# Fitting an antibody to a DUF7253 domain

This site poses a mixed chemical problem. Aromatic and aliphatic side chains on the target's strands lie beside loops carrying lysine and arginine, so a binder has to cover a greasy surface while accommodating nearby charges.

The target is a DUF7253 domain-containing protein: MARFYGIVGFGNTVEVRPGVMEDVIVEKPYYGDVLRPARSFEQGEKVISDVTASNRISVVADDYANENVFAIRFVEWKGVLWSVSNVEEQRPRLIFRLGEVYNGPRAPAPDSGDE

The starting binder is an antibody Fv: VH: QVQLQQSGPGLVKPSGTLSLTCAVSGAYISDEVLSSWVRQSPGRGLEWIGGILFGIPTYYSPSLKSRVTMSVDQPKNQFSLHLTSVTAADTAVYYCAREDSDGEYWGQGTLVTVSS VL: DIQLTQSPSSLSVSVGDRVTITCRASQAIRFMLAWYQQKPGKAPKLLLYAASRLESGVPSRFSGSGSGTDFTLTISSLQPEDFATYYCQHDSLPTFFGGGTKVEIK

Here is the predicted structure of the unmutated complex.
């Protein structure tokens, strides 16, 4: 049931020269699942949370993601970049709550070669 | 078992509005990640029409954008397609589709013919 | 807009044959490519997503490869139930489909 495979963007601020800071974006692919609120016909719950609160993506994190959790800027899903409004750690997973469409900087385009 | 049942008229007059509804059973529409409409014709093959992402009708095919509206009716657990100003070129089999955390589901298809 | 060009448009093959279908995107789409199977009178059925990942319940004789612009669907040993039309899809919003490849009995 791993229906998610997509890019996660990490923004790190680096000093490119004394007193000059620049955001460097690292993009890495991750596998996982797209999550919605745990509600079905069988549960009988009638109140639906607002849409933004229910839109979550779970990824299987590697060491890089776990070390850079506070640097996460966006998650790409269906070709759309989503800002991340909250990150929850549930090792070995990170769970991203999706926010608005992300319009910030991206990493330079990768090589067109294979991986 | 999740099922998608389509309904709507199979014949539409030129310049009219094509309207189709997709009823979801076995799951709540509010739990969908993506609901879509796709059509298929001999001349154009499979053509994606638009999608409702996280319950908001957000994305439309660039070629159909000016004529397409989609909507969600949560109380009835349904989503709908409206295509205005139809011509013979809009004659096709129309499918609804749903993606959720468990998989991808398709309606049975509806042949819509645009004819006088 | 992304254009997807499938080749060949049709194949005549026998049960047991290795079948290869290609899909070429007009610009790089990384891994956002899916493969569908469609039989007459039926809705398309997802086979693979993210270029190479099998959908649940899809037989392992189906495989996919490629990234960027050039993608391949392979059926390692064709079975009678595999005679169908196959479509590639740029799995994005907006979404685009290839023109299809009909695999029919020789």
């Amino acid at each position: 049931m791993a229906r998610f495979y997509g890019i996660v963007g990490f923004g790190n601020t680096v000093e490119v020269r004394p007193g000059v800071m620049e955001d460097v974006i690292v993009e890495k692919p991750y596998y996982g699942d797209v999550l919605r609120p745990a509600r079905s016909f069988e549960q009988g719950e009638k109140v639906i949370s607002d849409v933004t609160a229910s839109n979550r993506i779970s990824v299987v994190a590697d060491d890089y993601a776990n070390e850079n959790v506070f640097a996460i800027r966006f998650v790409e899903w269906k070709g759309v970049l989503w800002s991340v409004s909250n990150v929850e750690e549930q090792r070995p997973r990170l769970i991203f709550r999706l926010g608005e469409v992300y319009n910030g900087p991206r990493a330079p385009a990768p090589d067109s070669g294979d991986e | 078992q999740v099922q998608l049942q389509q309904s709507g008229p199979g014949l539409v007059k030129p310049s009219g509005t094509l309207s189709l509804t997709c009823a979801v059973s076995g799951a709540y529409i509010s739990d969908e990640v993506l609901s879509s409409w796709v059509r298929q014709s001999p001349g154009r093959g499979l053509e994606w029409i638009g999608g409702i992402l996280f319950g908001i009708p957000t994305y439309y095919s660039p070629s159909l954008k000016s004529r397409v509206t989609m909507s969600v009716d949560q109380p009835k657990n349904q989503f709908s397609l409206h295509l205005t100003s139809v011509t013979a070129a809009d004659t096709a089999v129309y499918y609804c589709a749903r993606e959720d955390s468990d998989g991808e589901y398709w309606g049975q298809g509806t042949l819509v013919t645009v004819s006088s | 807009d992304i254009q997807l060009t499938q080749s060949p448009s049709s194949l005549s093959v026998s049960v047991g044959d290795r079948v290869t279908i290609t899909c070429r995107a007009s610009q790089a789409i990384r891994f956002m490519l899916a493969w569908y199977q469609q039989k007459p009178g039926k809705a398309p059925k997802l086979l693979l997503y993210a270029a190479s990942r099998l959908e649940s319940g899809v037989p392992s004789r189906f495989s996919g490869s490629g990234s960027g612009t050039d993608f391949t669907l392979t059926i390692s040993s064709l079975q009678p139930e595999d005679f169908a039309t196959y479509y590639c899809q740029h799995d994005s919003l907006p979404t685009f489909f290839g023109g299809g490849t009909k695999v029919e009995i020789k």

All structures and binding effects here are computed, and none come from measurements. Residues are numbered sequentially along each chain, not by an antibody scheme. Binder residues are marked heavy or light, and each step edits the incumbent, the best design so far.

## Around the target's lysine and tryptophans

Step 1. How does the variant with heavy L34R and light D91E fare against the starting design?

Prediction: It fares far worse. Originally, heavy Leu34 in CDR-H1 grazes target Lys78, while light Asp91 in CDR-L3 forms a salt bridge with it. The variant has no reliable pose. Arginine may repel the lysine, or the longer acid may fit poorly, but the effects cannot be separated.

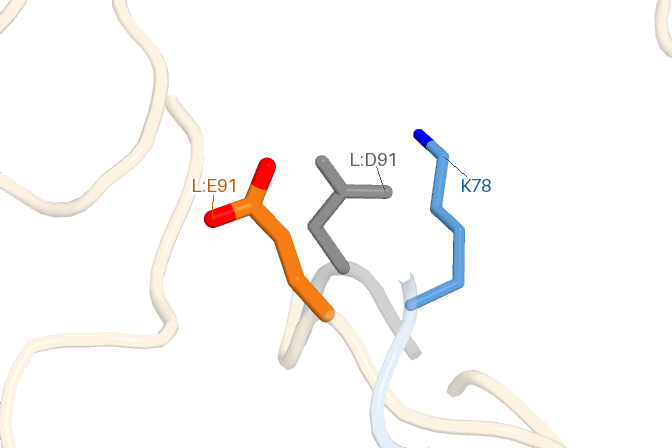
Light D91E near target Lys78, with the variant laid onto the earlier pose (old side chain gray, new orange, target residues blue). In every panel, a dashed line is a polar contact in that particular model; the text counts only contacts that most of the models share.

Step 2. Does heavy P57L reduce binding?

Prediction: No, it increases it. Heavy Pro57 in CDR-H2 has no steady contact, whereas leucine packs against target Trp82. The pose shifts, and light Met32, Tyr49 and Asp91 pick up contacts with target Tyr5. Both the hydrophobic contact and the new seating may help. This variant becomes the incumbent.

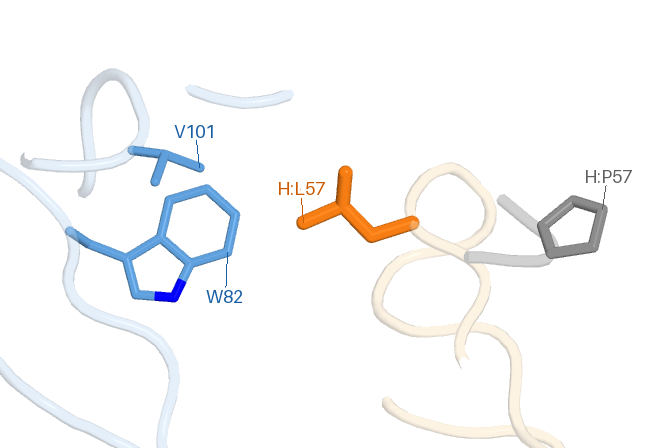
Heavy P57L near target Trp82 and Val101, with the old binder laid onto the new pose.

Step 3. Is heavy D31N worth pursuing for binding?

Prediction: No, it binds worse. Heavy Asp31 in CDR-H1 only brushes target Arg36. Asparagine rests on target Pro37 instead, and heavy Leu53 loses target Trp77. The negative charge plausibly helps near arginine even without close contact.

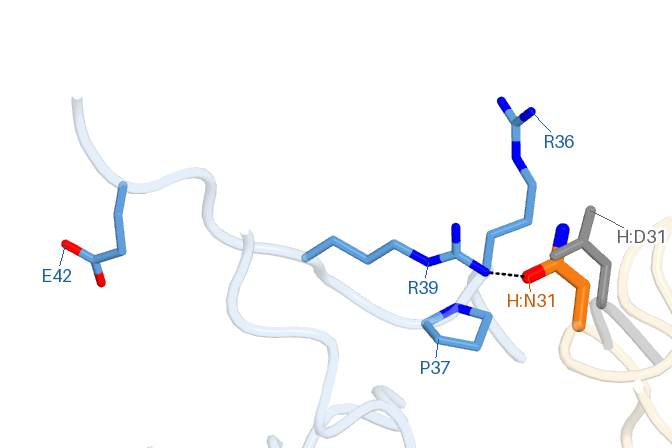
Heavy D31N with target Arg36, Pro37, Arg39 and Glu42.

## The light-chain flank and the third loops

Step 4. Is the light F31I variant a stronger binder than the incumbent?

Prediction: No, weaker. Light Phe31 in CDR-L1 spreads across target Tyr5, Gly6, Ile7, Pro29 and Tyr31. Isoleucine keeps only Tyr31, suggesting that a branched side chain cannot cover this patch as a flat ring does.

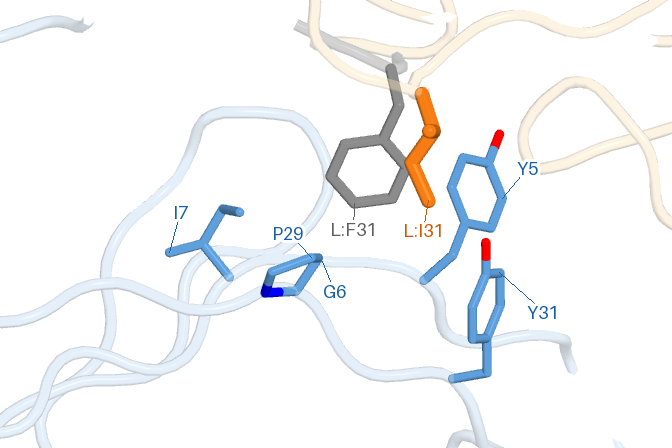
Light F31I with target Tyr5, Gly6, Ile7, Pro29 and Tyr31.

Step 5. Is the antibody a worse binder after light R30G?

Prediction: Yes, it binds worse. Light Arg30 in CDR-L1 here forms a salt bridge with target Glu27 and lies against target Pro110. Glycine holds neither. These contacts apparently outweigh any repulsion from nearby target Arg106.

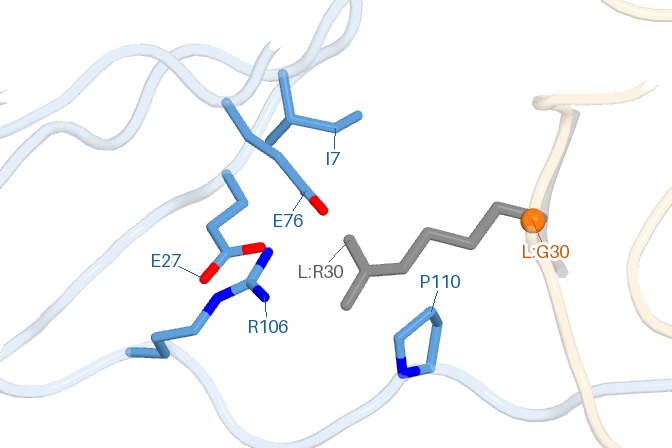
Light R30G with target Ile7, Glu27, Glu76, Arg106 and Pro110.

Step 6. With heavy G103R and light S92Y, would you call the result stronger or weaker?

Prediction: Weaker. Heavy Gly103 in CDR-H3 skims target Met1 and Ala2, and arginine finds no lasting partner. In CDR-L3, light Ser92 grazes target Lys78, while tyrosine packs on target Gly79. Heavy Tyr28 gains contacts, but packing on target Val34, Trp77 and Tyr5 is reduced. Added bulk at either position may unsettle the fit.

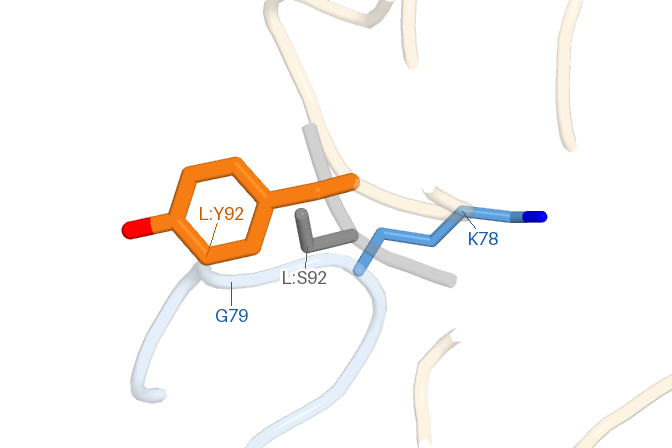
Light S92Y with target Lys78 and Gly79.

Step 7. How does light F31L fare against the incumbent?

Prediction: It fares worse. Leucine keeps target Tyr5 and reaches Glu115, but gives up the rest of the phenylalanine's patch. Light Met32, Tyr49 and Asp91 also lose Tyr5. As with isoleucine, hydrophobicity alone seems insufficient.

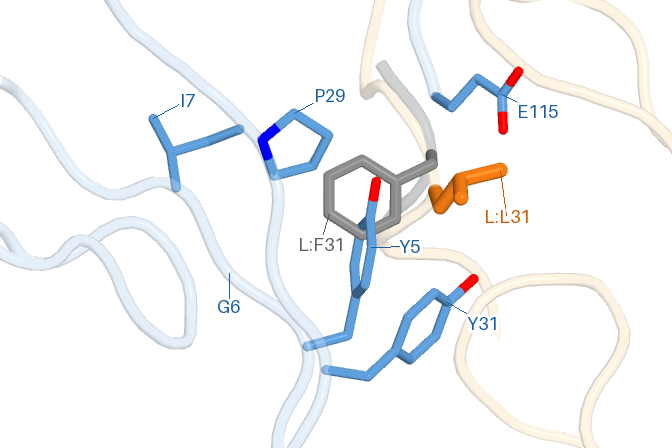
Light F31L with target Tyr5, Gly6, Ile7, Pro29, Tyr31 and Glu115.

Step 8. Do heavy E99M and light M32H together reduce binding?

Prediction: No, binding holds about level. In CDR-H3, heavy position 99 trades a salt bridge with target Lys78 for packing on Ala2, Trp77 and Lys78. In CDR-L1, light position 32 trades packing on target Tyr5 for a hydrogen bond to Glu76. Gains and losses may cancel, and the incumbent stays.

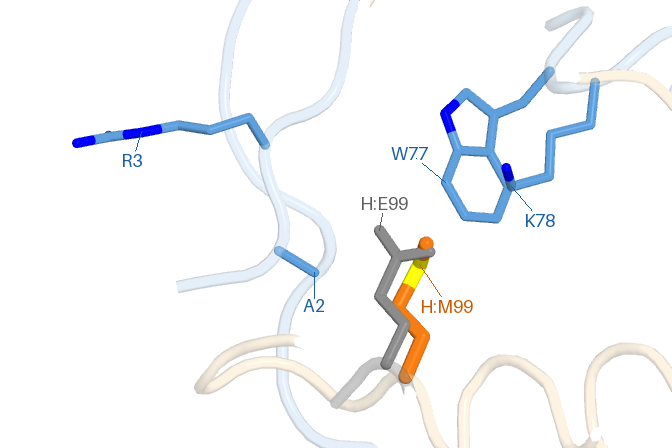
Heavy E99M with target Ala2, Arg3, Trp77 and Lys78.

## The heavy chain over the tryptophan patch

Step 9. Is heavy V33L worth pursuing for binding?

Prediction: Yes, it binds better. Leucine at this CDR-H1 position touches target Val34 and Trp77, just as valine does, though its extra carbon may fill the space more snugly. Heavy Ile56 gains target Ala53 and Trp82, while some packing elsewhere lapses. The edit is carried forward.

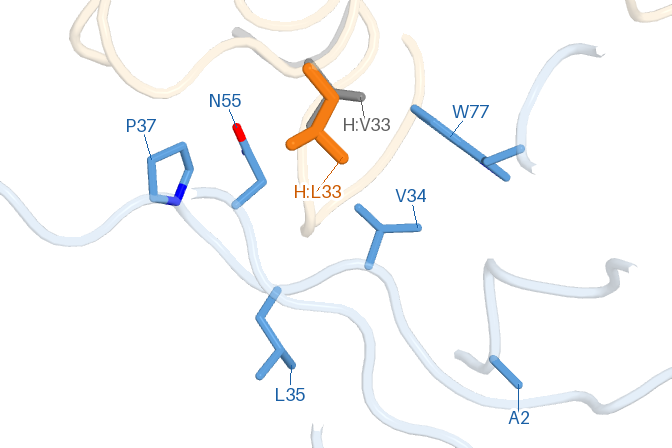
Heavy V33L with target Ala2, Val34, Leu35, Pro37, Asn55 and Trp77.

Step 10. Is the variant with heavy Y28L and L53I a stronger binder than the incumbent?

Prediction: Yes, stronger. Heavy Tyr28 in CDR-H1 by now hardly meets target Arg39, and leucine has no stable contact. In CDR-H2, heavy Ile53 keeps target Trp77 and Trp82 while exchanging Val80 for Lys78. Heavy Leu34 also settles against Lys78. Closer packing may explain the gain, though neither edit is tested alone. Both join the incumbent.

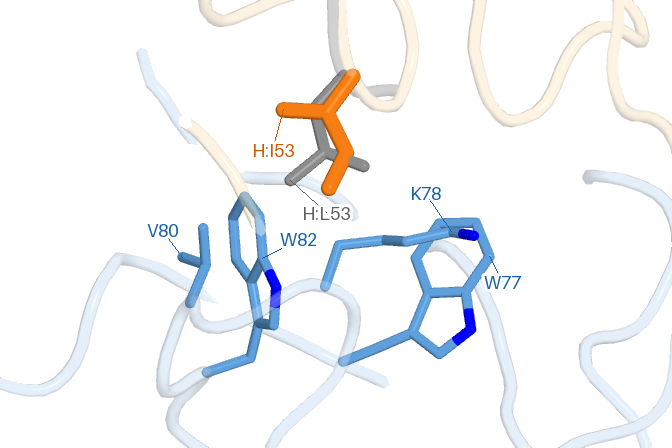
Heavy L53I with target Trp77, Lys78, Val80 and Trp82.

Step 11. Is the antibody a worse binder after heavy F54N?

Prediction: Yes, far worse. Heavy Phe54 in CDR-H2 nestles among target Ala53, Asn55, Trp77, Trp82 and Leu98. Asparagine offers only a hydrogen bond to Asn55, probably poor compensation for uncovering so much hydrophobic surface.

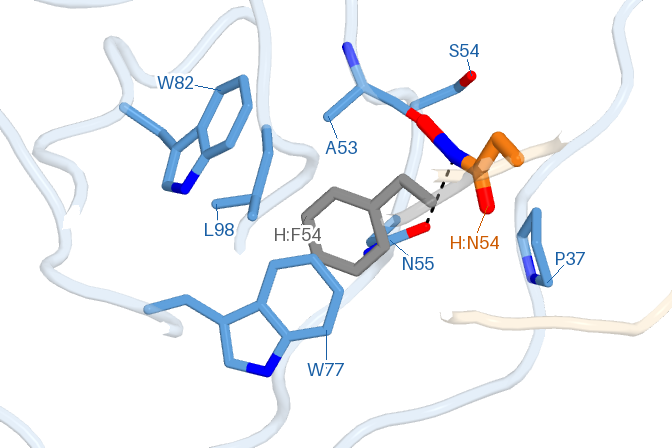
Heavy F54N with target Pro37, Ala53, Asn55, Trp77, Trp82 and Leu98.

Step 12. Would heavy I56L make a stronger or weaker binder?

Prediction: Neither; it is comparable. Both isomers at this CDR-H2 position lie along target Val51, Thr52 and Ala53, with leucine reaching Asp50 in place of Trp82. This edge seems to tolerate either shape. The incumbent keeps isoleucine.

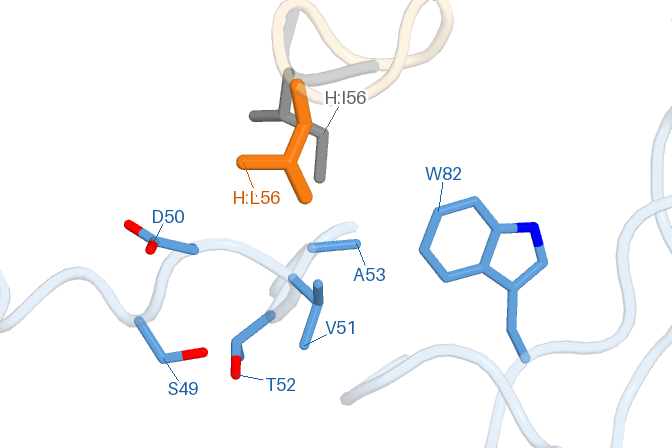
Heavy I56L with target Asp50, Val51, Thr52, Ala53 and Trp82.

## Charged edges and the hydrophobic center

Step 13. How does light R30Y fare against the incumbent?

Prediction: It fares worse. Light Arg30 now pairs with target Glu76, still close to Arg106. Tyrosine lies on target Pro110 but cannot form a salt bridge. Taken with the glycine result, this suggests that charge matters more than bulk here.

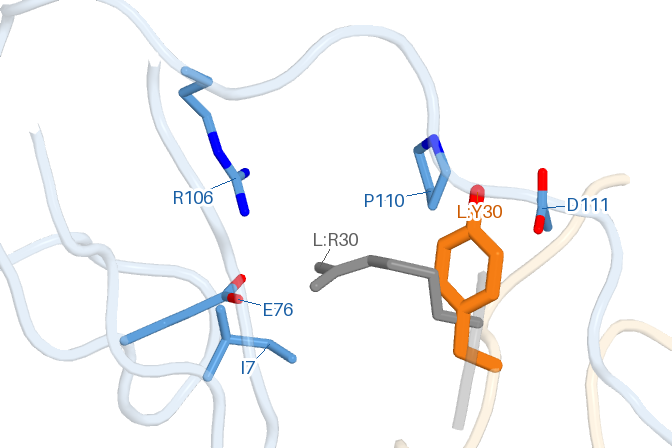
Light R30Y with target Ile7, Glu76, Arg106, Pro110 and Asp111.

Step 14. Do heavy F54M and light E55I together reduce binding?

Prediction: Yes, they reduce it. Methionine retains target Asn55, Trp77 and Trp82 but misses Ala53 and Leu98. Light position 55 in CDR-L2 stays marginal, brushing target Met1 before and Arg3 after. Loss of the ring is a plausible cause, consistent with step 11, although the light edit may contribute.

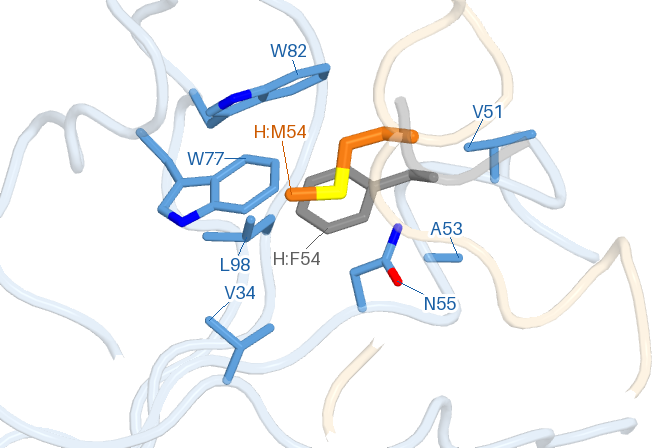
Heavy F54M with target Ala53, Asn55, Trp77, Trp82 and Leu98.

Step 15. Is the variant with heavy D31Y and D102M worth pursuing for binding?

Prediction: No, it binds far worse. Heavy Asp31 and Asp102, the latter in CDR-H3, both form salt bridges with target Arg36 in the incumbent. Tyrosine packs on target Pro37 instead. Methionine only skims target Met1 and Ala2, losing a backbone hydrogen bond to Met1. Stripping Arg36 of these acidic partners probably accounts for much of the drop.

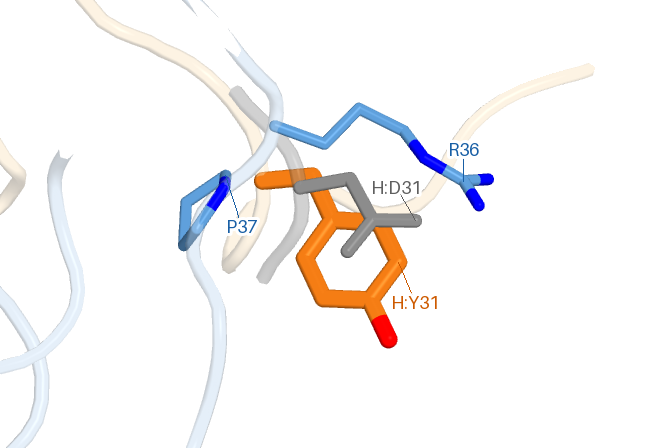
Heavy D31Y with target Arg36 and Pro37.

Step 16. Is the variant with heavy L33M and light S92V a stronger binder than the incumbent?

Prediction: No, weaker. Methionine adds target Ala2 to leucine's contacts with Val34 and Trp77. Valine packs on target Lys78 and Gly79, which serine only grazes. However, heavy Leu34, Ile56 and Glu99 each lose some packing. The new contacts do not explain the decline, and either edit may disturb its neighbors.

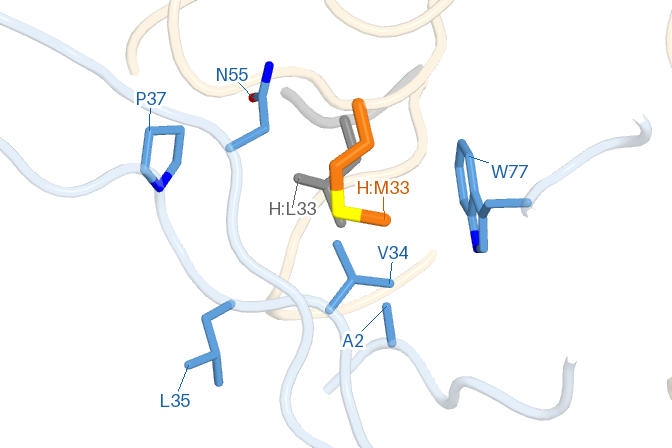
Heavy L33M with target Ala2, Val34, Leu35, Pro37, Asn55 and Trp77.

Step 17. Is the antibody a worse binder after heavy L34Y and I53Y?

Prediction: Yes, it binds worse. Heavy Tyr34 packs on target Lys78 as leucine does. Heavy Tyr53 keeps isoleucine's partners, adding target Val80 and a hydrogen bond to the Lys78 backbone. Yet heavy Asp31 loses packing on target Arg36, and heavy Ile56 slips off target Thr52 and Ala53. Together the rings may crowd the interface.

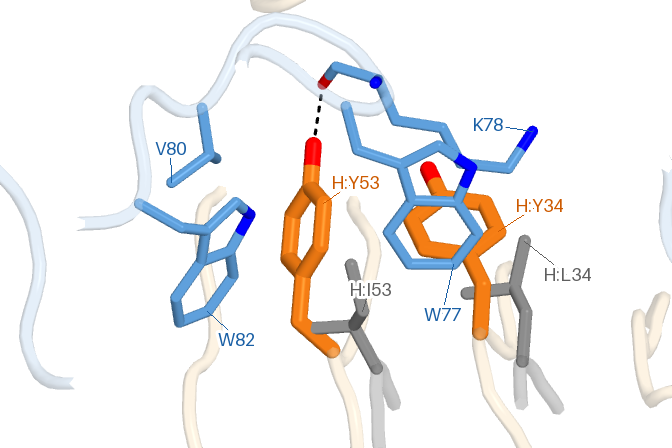
Heavy I53Y and L34Y with target Trp77, Lys78, Val80 and Trp82.

## What this target wants

The best design comes from step 10 and carries heavy Y28L, V33L, L53I and P57L. It is predicted to bind far better than the starting antibody, with a confidently modelled interface.

Its sequence is: VH: QVQLQQSGPGLVKPSGTLSLTCAVSGALISDELLSSWVRQSPGRGLEWIGGIIFGILTYYSPSLKSRVTMSVDQPKNQFSLHLTSVTAADTAVYYCAREDSDGEYWGQGTLVTVSS VL: DIQLTQSPSSLSVSVGDRVTITCRASQAIRFMLAWYQQKPGKAPKLLLYAASRLESGVPSRFSGSGSGTDFTLTISSLQPEDFATYYCQHDSLPTFFGGGTKVEIK

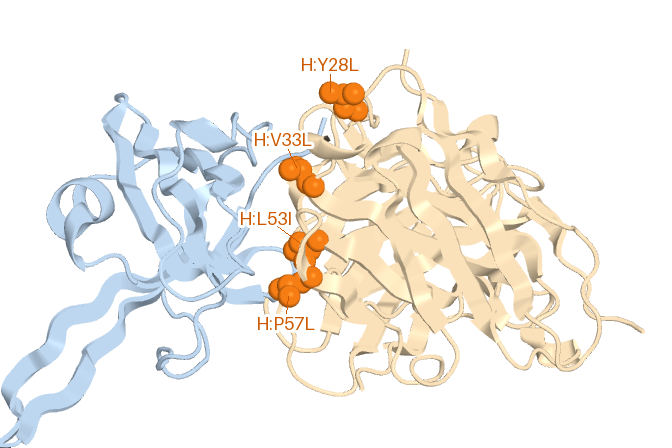
The final complex, with the target pale blue, the binder pale orange and side chains that differ from the start as orange spheres.

The predictions favor hydrophobic coverage of target Trp77 and Trp82, with phenylalanine at heavy 54 and aliphatic residues around it: leucine at heavy 33 and 57, isoleucine at heavy 53, and either at heavy 56. On the other flank, they favor phenylalanine at light 31, over target Tyr5, Gly6 and Ile7.

Around these patches, they favor matched charges: aspartates at heavy 31 and 102 for target Arg36, and arginine at light 30 near target Glu76. Target Lys78 sits among heavy Leu34, heavy Glu99, light Asp91 and light Leu93, although heavy Glu99 can give way to methionine when light M32H accompanies it.

The predictions argue against replacing either phenylalanine or removing the charges at heavy 31 and light 30. Less certainly, because those edits come in pairs, they argue against adding bulk around target Lys78 at heavy 34, heavy 53 or light 92.